Biochemist: The target is the ChsH2 rubredoxin-like zinc ribbon domain-containing protein from Alcaligenaceae.

Target sequence: MSIKVSQCCSCGHLVYPARLWCPACGHDQARAAAVEYAELQAWTVLPSRDGAPATVVATVRALPVGPVLVVRLEESPVQAGQRLSLFERDMDGQALPCARVLAEPQT

Starting nanobody, numbered sequentially: EVQLVESGGGLVQPGRSLTLSCAASGSIVSDYPMGWYRQAPGKQRELVAAIEDDVTYYADSVKGRFTISRDNAKNSIYLQMNSLRPEDTALYYCARIDFGDEVKRYWGQGTQVTVSS

The two are predicted to dock like this:
Amino acid sequence: MSIKVSQCCSCGHLVYPARLWCPACGHDQARAAAVEYAELQAWTVLPSRDGAPATVVATVRALPVGPVLVVRLEESPVQAGQRLSLFERDMDGQALPCARVLAEPQT
Amino acid sequence: EVQLVESGGGLVQPGRSLTLSCAASGSIVSDYPMGWYRQAPGKQRELVAAIEDDVTYYADSVKGRFTISRDNAKNSIYLQMNSLRPEDTALYYCARIDFGDEVKRYWGQGTQVTVSS
Repeated sequence: MSIKVSQCCSCGHLVYPARLWCPACGHDQARAAAVEYAELQAWTVLPSRDGAPATVVATVRALPVGPVLVVRLEESPVQAGQRLSLFERDMDGQALPCARVLAEPQT
Repeated sequence: EVQLVESGGGLVQPGRSLTLSCAASGSIVSDYPMGWYRQAPGKQRELVAAIEDDVTYYADSVKGRFTISRDNAKNSIYLQMNSLRPEDTALYYCARIDFGDEVKRYWGQGTQVTVSS
């Protein structure tokens, strides 16, 4: 599972969402790259109405080389630095970037 | 005072293999994202492979042929390059990647890989 991000064909800079030109070097050609895991940086819990689950919106850094992007989390995280699995959810024909918290590996 | 020293480059025939090594000092490789970049003549430096913890990344042009790895005991990262092609010819750089407000990279001096008949 992954999120498709945009990678500059000239300098390799990764950005999400796609842009007309690379913000690092100005080149106008990019290709899709997949990112599967991220590190949590920050989040906001948006309250819900009518008993629905709260919406969690997070800023995450894709591993190992970025980009930083905003995703919807399936659950409230515990702390910054948590590892997340990235995926896309279809919403009316558009990919919605999402993440879920991964269990810490056993030693 | 981070120092990165690449080695293992050379002249090889197409289809052969090389292993690049990057020894680090002044920094512990397991604490940071680390990467291999390359720069061919007349082109910009491009990311080839990267590693952070157990997560790896490969450029599409090298996926399935190149493998990045880390040896924490030797404070080193490696790039195993199999099935080399003439288009892999480049100066290869090891990098430590610092994510913060702005991304910074600490580079080695590079090791030349030339793939030619």

Structural biologist: All structures and effects on binding here are computed predictions, not measurements.

Biochemist: What happens with the binder mutation D53W?

Structural biologist: Asp53, in CDR2, forms a salt bridge with target Arg83. The mutation is a large predicted gain and gives us a new incumbent, the design we build on. Trp53 lies against target Leu63, Arg83 and Leu102, although binder Asp54 loses its own bridge to Arg83. Burying nonpolar surface may be worth more here than those charge pairs.

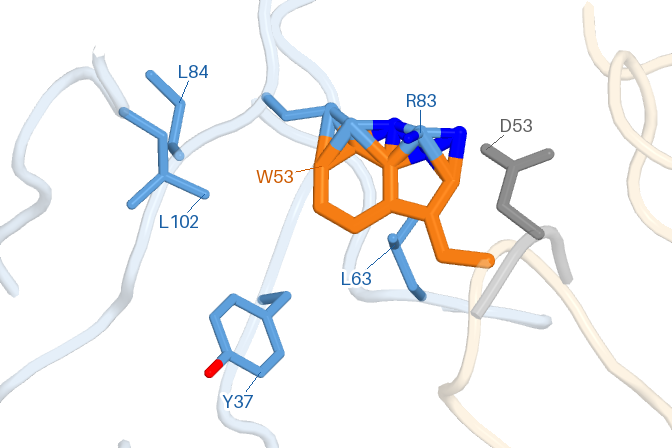
D53W near target Leu63, Arg83 and Leu102, with the old side chain gray, the new one orange and target residues blue. Only one of the repeated predictions is pictured each time, with dashes for its possible hydrogen bonds; the discussion ignores those that don't recur across predictions.

Biochemist: And F99V, in CDR3?

Structural biologist: Phe99 rests on target Arg61, Pro64 and Val65. Valine comes out behind in the prediction, so Phe99 stays. Val99 trades Pro64 for target Gly66, the binder shifts, and its Asp60 loses a salt bridge to target Arg31. In this setting, the rearrangement may cost more than it returns.

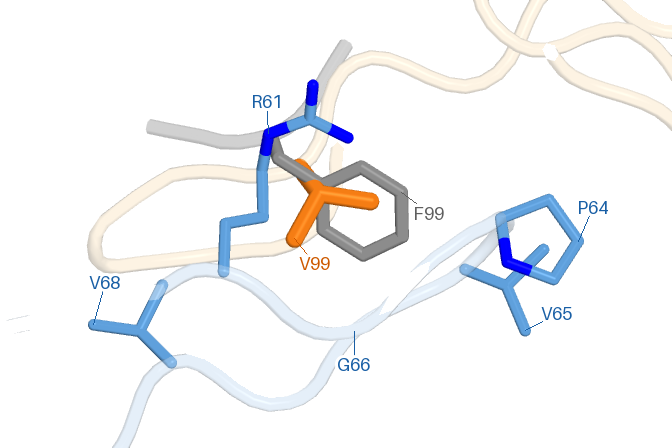
F99V near target Arg61, Pro64, Val65 and Gly66, with the old binder laid onto the new pose.

Biochemist: What does V55I do?

Structural biologist: Val55, in CDR2, sits against target Tyr37 and Leu63. Isoleucine is expected to hurt and is not kept. It reaches the same residues, so its extra carbon may add bulk with nowhere useful to go.

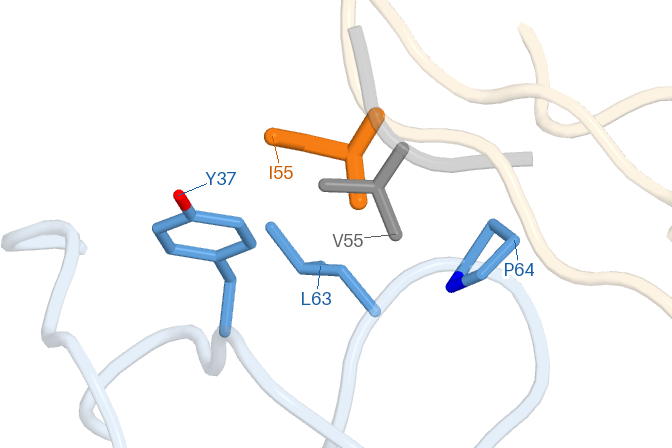
V55I beside target Tyr37, Leu63 and Pro64.

Biochemist: How about I51S, in the same loop?

Structural biologist: Ile51 only grazes target Pro64. Serine is a large predicted loss and is dropped. There is no reliable placement of the binder from which to read contacts. Isoleucine may support CDR2 from within the nanobody, a job for which a small polar residue is poorly suited.

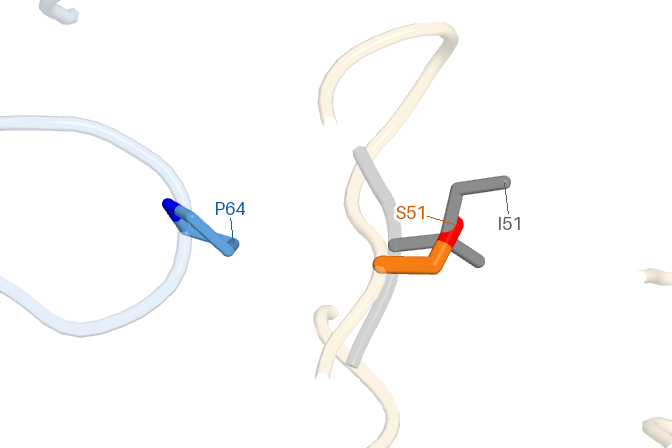
I51S near target Pro64.

Biochemist: What if the next step is W53P?

Structural biologist: Trp53 covers target Leu63, Arg83 and Leu102. Proline is predicted to be very harmful, so the incumbent stands. The bound arrangement becomes uncertain. Besides removing the aromatic ring, proline restricts the backbone and could distort the loop.

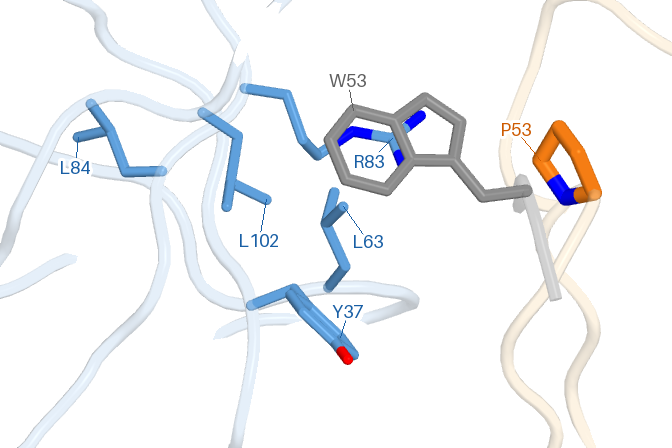
W53P beside target Leu63, Arg83 and Leu102.

Biochemist: How does E52D+V55I fare?

Structural biologist: In CDR2, Glu52 pairs with target Arg61 and touches Leu63 and Pro64, close to the like-charged Glu39. Binder Val55 meets target Tyr37 and Leu63. The pair comes out far behind in the prediction and is discarded. Asp52 keeps the same partners and Ile55 adds target Arg83, but binder Asp60 loses its bridge to Arg31. The shorter acid may fit less well, though V55I is already unfavorable alone and I cannot apportion the loss.

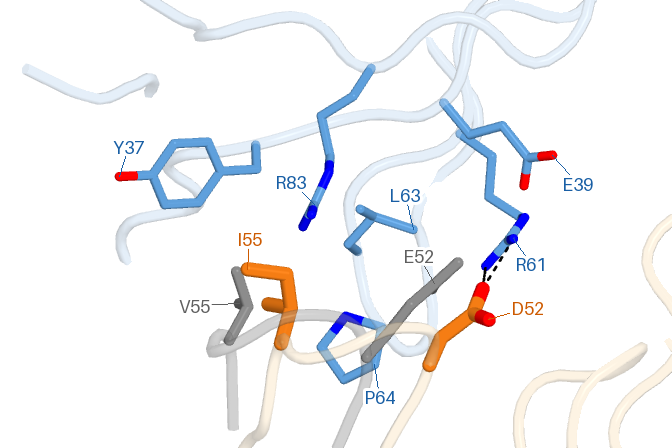
E52D+V55I among target Tyr37, Glu39, Arg61, Leu63, Pro64 and Arg83.

Biochemist: And P33A+I51S?

Structural biologist: Pro33, in CDR1, brushes target Arg61 and Pro64, while Ile51 skims Pro64. This is a large predicted loss, and neither mutation is kept. Both new residues make only faint contact with Pro64, which explains little. Ser51 could account for the result, given its effect alone.

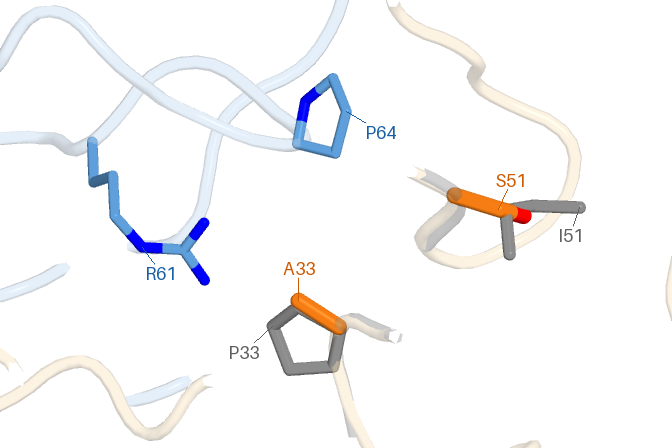
P33A+I51S near target Arg61 and Pro64.

Biochemist: What about W53E+Y57F, both in CDR2?

Structural biologist: Trp53 lies on target Leu63, Arg83 and Leu102, and Tyr57 on target Pro64 and Val65. Together the mutations are expected to help, and this becomes the incumbent. Glu53 forms a salt bridge with Arg83, while Phe57 nestles among target Gln7, Leu14, Ala33 and Pro64.

The binder's framework also engages: Gln44 meets target Cys25, Glu46 meets target Cys11, and Leu47 makes a backbone-to-backbone hydrogen bond with Cys11. Losing the hydroxyl may let the ring settle into a largely nonpolar patch, but neither mutation can be credited separately.

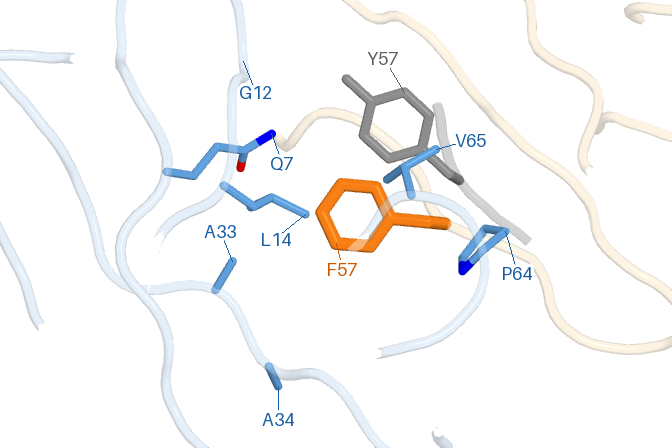
Y57F among target Gln7, Leu14, Ala33 and Pro64.

Biochemist: From there, what does E53W+I97V do?

Structural biologist: Glu53 pairs with target Arg83, and Ile97, in CDR3, just reaches target Val65. The prediction is a large loss, so we keep both original residues. Trp53 contacts target Leu63 and Arg83, and Val97 remains at the edge of Val65. Since tryptophan is favorable in the first step, the shorter residue at 97 is a suspect, though tryptophan might also suit this background less.

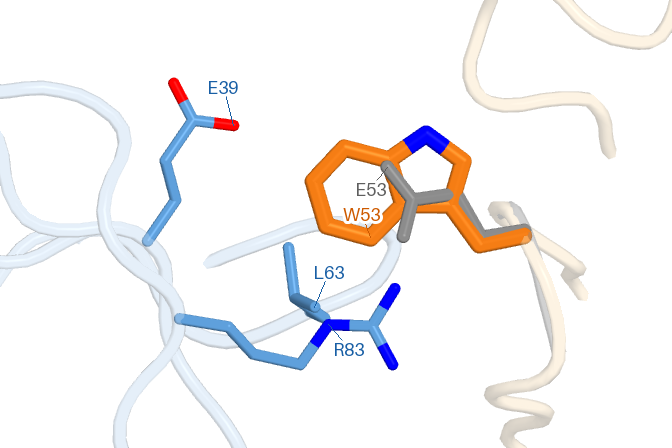
E53W near target Glu39, Leu63 and Arg83.

Biochemist: And F57N+F99L?

Structural biologist: Phe57 contacts target Gln7, Leu14, Ala33 and Pro64, and Phe99 contacts target Arg61 and Val65. This step is expected to hurt badly and is set aside. No trustworthy model of the complex emerges. A small polar asparagine seems a poor match for the patch under Phe57, but its effect is not separated from leucine's.

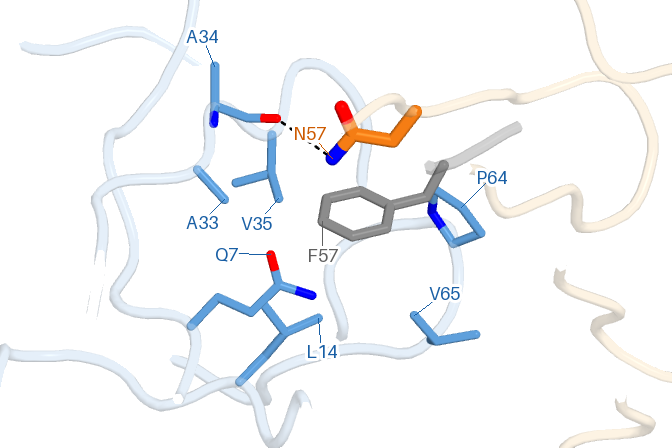
F57N among target Gln7, Leu14, Ala33 and Pro64.

Biochemist: What comes of I51M+V55F?

Structural biologist: Ile51 is marginally in touch with target Pro64, and Val55 leans on target Tyr37 and Leu63. The pair is predicted to be very harmful, leaving the incumbent in place. Both positions keep their partners, but binder Ala50 loses target Pro64, Asp54 loses target Arg83, and Phe57 trades target Ala33 for Val65. A bulky ring at 55 may displace CDR2, although methionine could contribute.

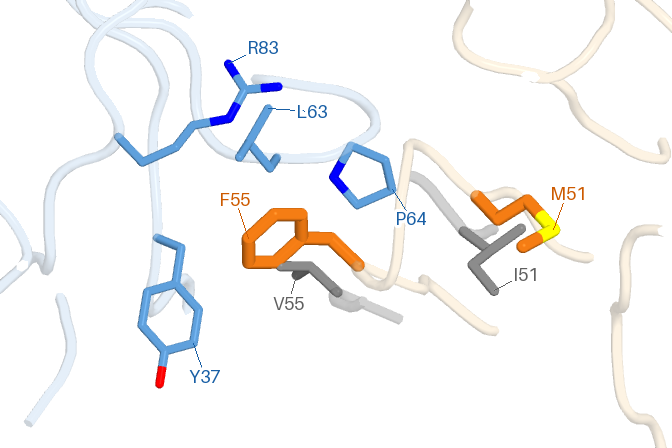
I51M+V55F near target Tyr37, Leu63, Pro64 and Arg83.

Biochemist: How does E53Y+F99W compare?

Structural biologist: Glu53 bridges to target Arg83, and Phe99 rests against target Arg61 and Val65. The combination is predicted to be harmless but no improvement, so it is not adopted. Tyr53 lies along target Leu63 and Arg83, and Trp99 adds target Gly66 and Val68. The extra packing may merely offset the lost charge pair, or neither change may matter much.

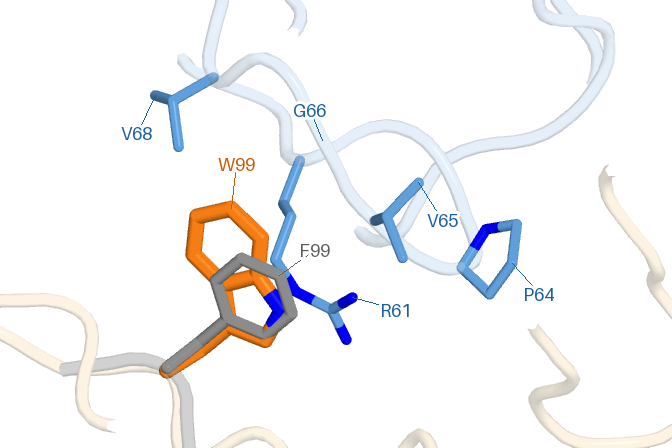
F99W beside target Arg61, Val65, Gly66 and Val68.

Biochemist: What about P33A+F99V?

Structural biologist: Pro33 lightly touches target Arg61 and Pro64, while Phe99 still sits on Arg61 and Val65. This pair comes out ahead in the prediction and becomes the incumbent. Binder Ala33 now fits against Pro64, and Val99 contacts target Arg61, Val65 and Gly66. Binder Phe57 and Ile97 close onto Val65, and binder Val103 reaches target His13.

Smaller side chains may let the surfaces approach more closely. Since F99V alone is unfavorable earlier, its value may depend on Ala33 or the intervening CDR2 mutations, or alanine may supply the gain.

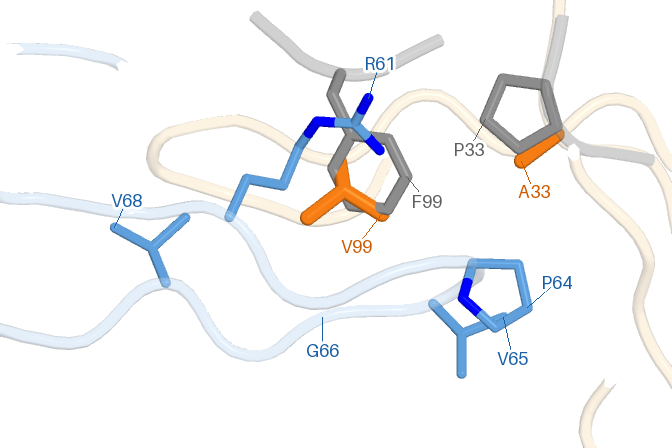
P33A+F99V beside target Arg61, Pro64, Val65 and Gly66.

Biochemist: What does E53T do to that design?

Structural biologist: Glu53 has its salt bridge to target Arg83. Threonine comes out about level in the prediction, and Glu53 stays. Thr53 hardly reaches target Leu63 or Arg83, suggesting that this bridge is dispensable, perhaps because binder Asp54 also pairs with Arg83.

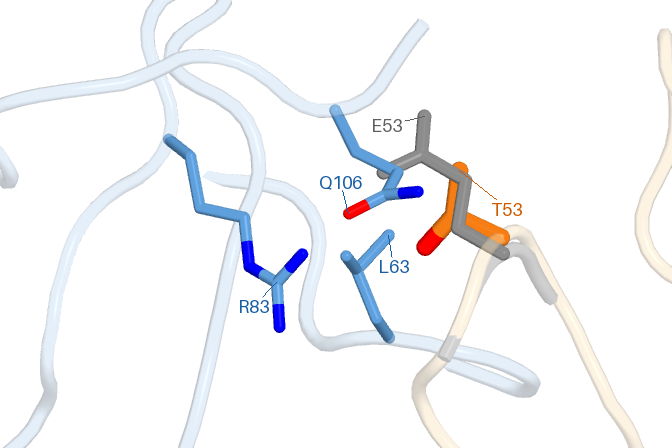
E53T near target Leu63 and Arg83.

Biochemist: And I51V+I97L?

Structural biologist: Ile51 grazes target Pro64, and Ile97 now presses against target Val65. This is a large predicted loss and is not carried forward. Val51 remains peripheral, Leu97 largely lets go of Val65, and binder Val103 loses target His13. Different branching at 97 may unsettle CDR3, though valine could also weaken the support for CDR2.

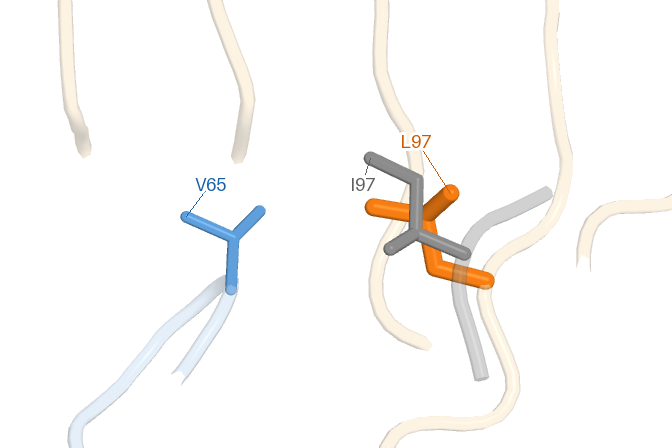
I97L beside target Val65.

Biochemist: What happens with I51M alone?

Structural biologist: Ile51 has just that glancing contact with target Pro64. Methionine is predicted to be harmless, with no gain to displace the incumbent. It touches Pro64 just as lightly, and may be large and nonpolar enough to fill the same structural role. That points toward Phe55 as the trouble in I51M+V55F, although the background differs.

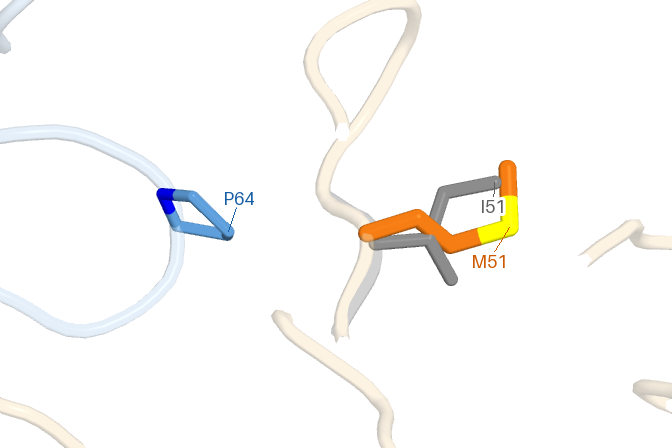
I51M near target Pro64.

Biochemist: How about A50G+G100Q?

Structural biologist: Ala50, in CDR2, sits against target Pro64, and Gly100, in CDR3, skims target Val68. The pair is expected to hurt and is dropped. Gly50 only brushes target Pro64 and Val65, Gln100 gets no better hold on Val68, and binder Ile97 loses its packing with Val65. Removing the alanine methyl may leave a gap, while replacing glycine may strain CDR3.

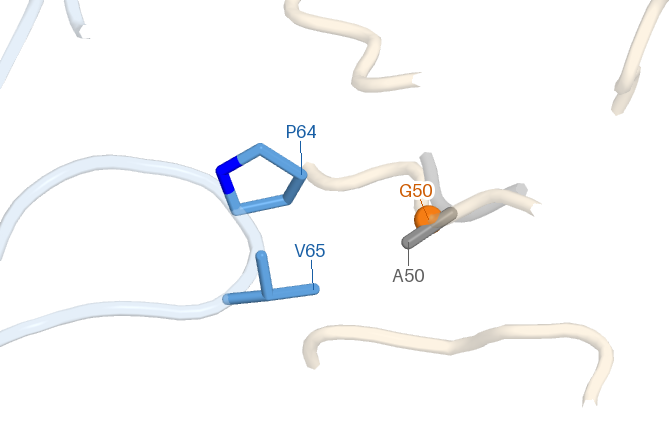
A50G beside target Pro64 and Val65.

Biochemist: And G100N by itself?

Structural biologist: Gly100 sits at the fringe of target Val68. Asparagine comes out behind in the prediction, so glycine stays. Asn100 makes only slight contact with target Gln41, Arg61 and Val68, while binder Phe57 loses target Ala33 and binder Val103 loses target His13. Glycine may permit a loop shape that other residues disfavor.

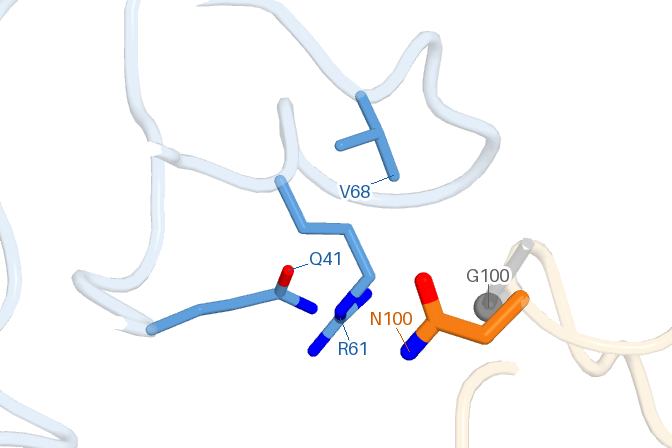
G100N near target Gln41, Arg61 and Val68.

Biochemist: Which design is best overall?

Structural biologist: The incumbent carrying P33A+D53E+Y57F+F99V. It is a large predicted gain over the start, with moderate confidence in the modelled interface.

Its sequence: EVQLVESGGGLVQPGRSLTLSCAASGSIVSDYAMGWYRQAPGKQRELVAAIEEDVTFYADSVKGRFTISRDNAKNSIYLQMNSLRPEDTALYYCARIDVGDEVKRYWGQGTQVTVSS

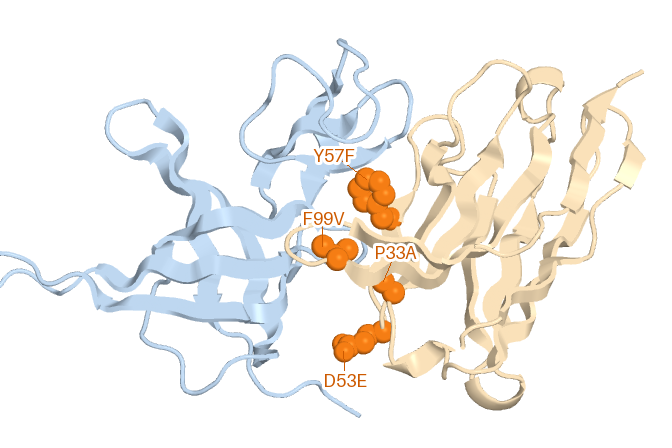
The whole final complex, with the target pale blue, the binder pale orange and side chains that differ from the start as orange spheres.

Biochemist: So what does this target want from a binder?

Structural biologist: The predictions favor a close nonpolar fit around target Leu63, Pro64 and Val65. On the binder, that means small alanines at 33 and 50, valine at 55, phenylalanine at 57 and isoleucine at 97, with valine at 99 favored only in combination. Around this patch, binder Glu52, Asp54 and Asp60 pair with target Arg61, Arg83 and Arg31, respectively, and the framework hydrogen-bonds to target Cys11.

Binder position 53 accepts glutamate or threonine about equally, and prefers tryptophan to aspartate in the starting design. The predictions also favor a large nonpolar residue at 51 and glycine at 100, though both scarcely meet the target. They argue against serine at 51, proline at 53 and extra bulk at 55. On the weaker evidence of paired mutations, they also discourage glycine at 50, aspartate at 52, asparagine at 57 and even conservative replacements at 97.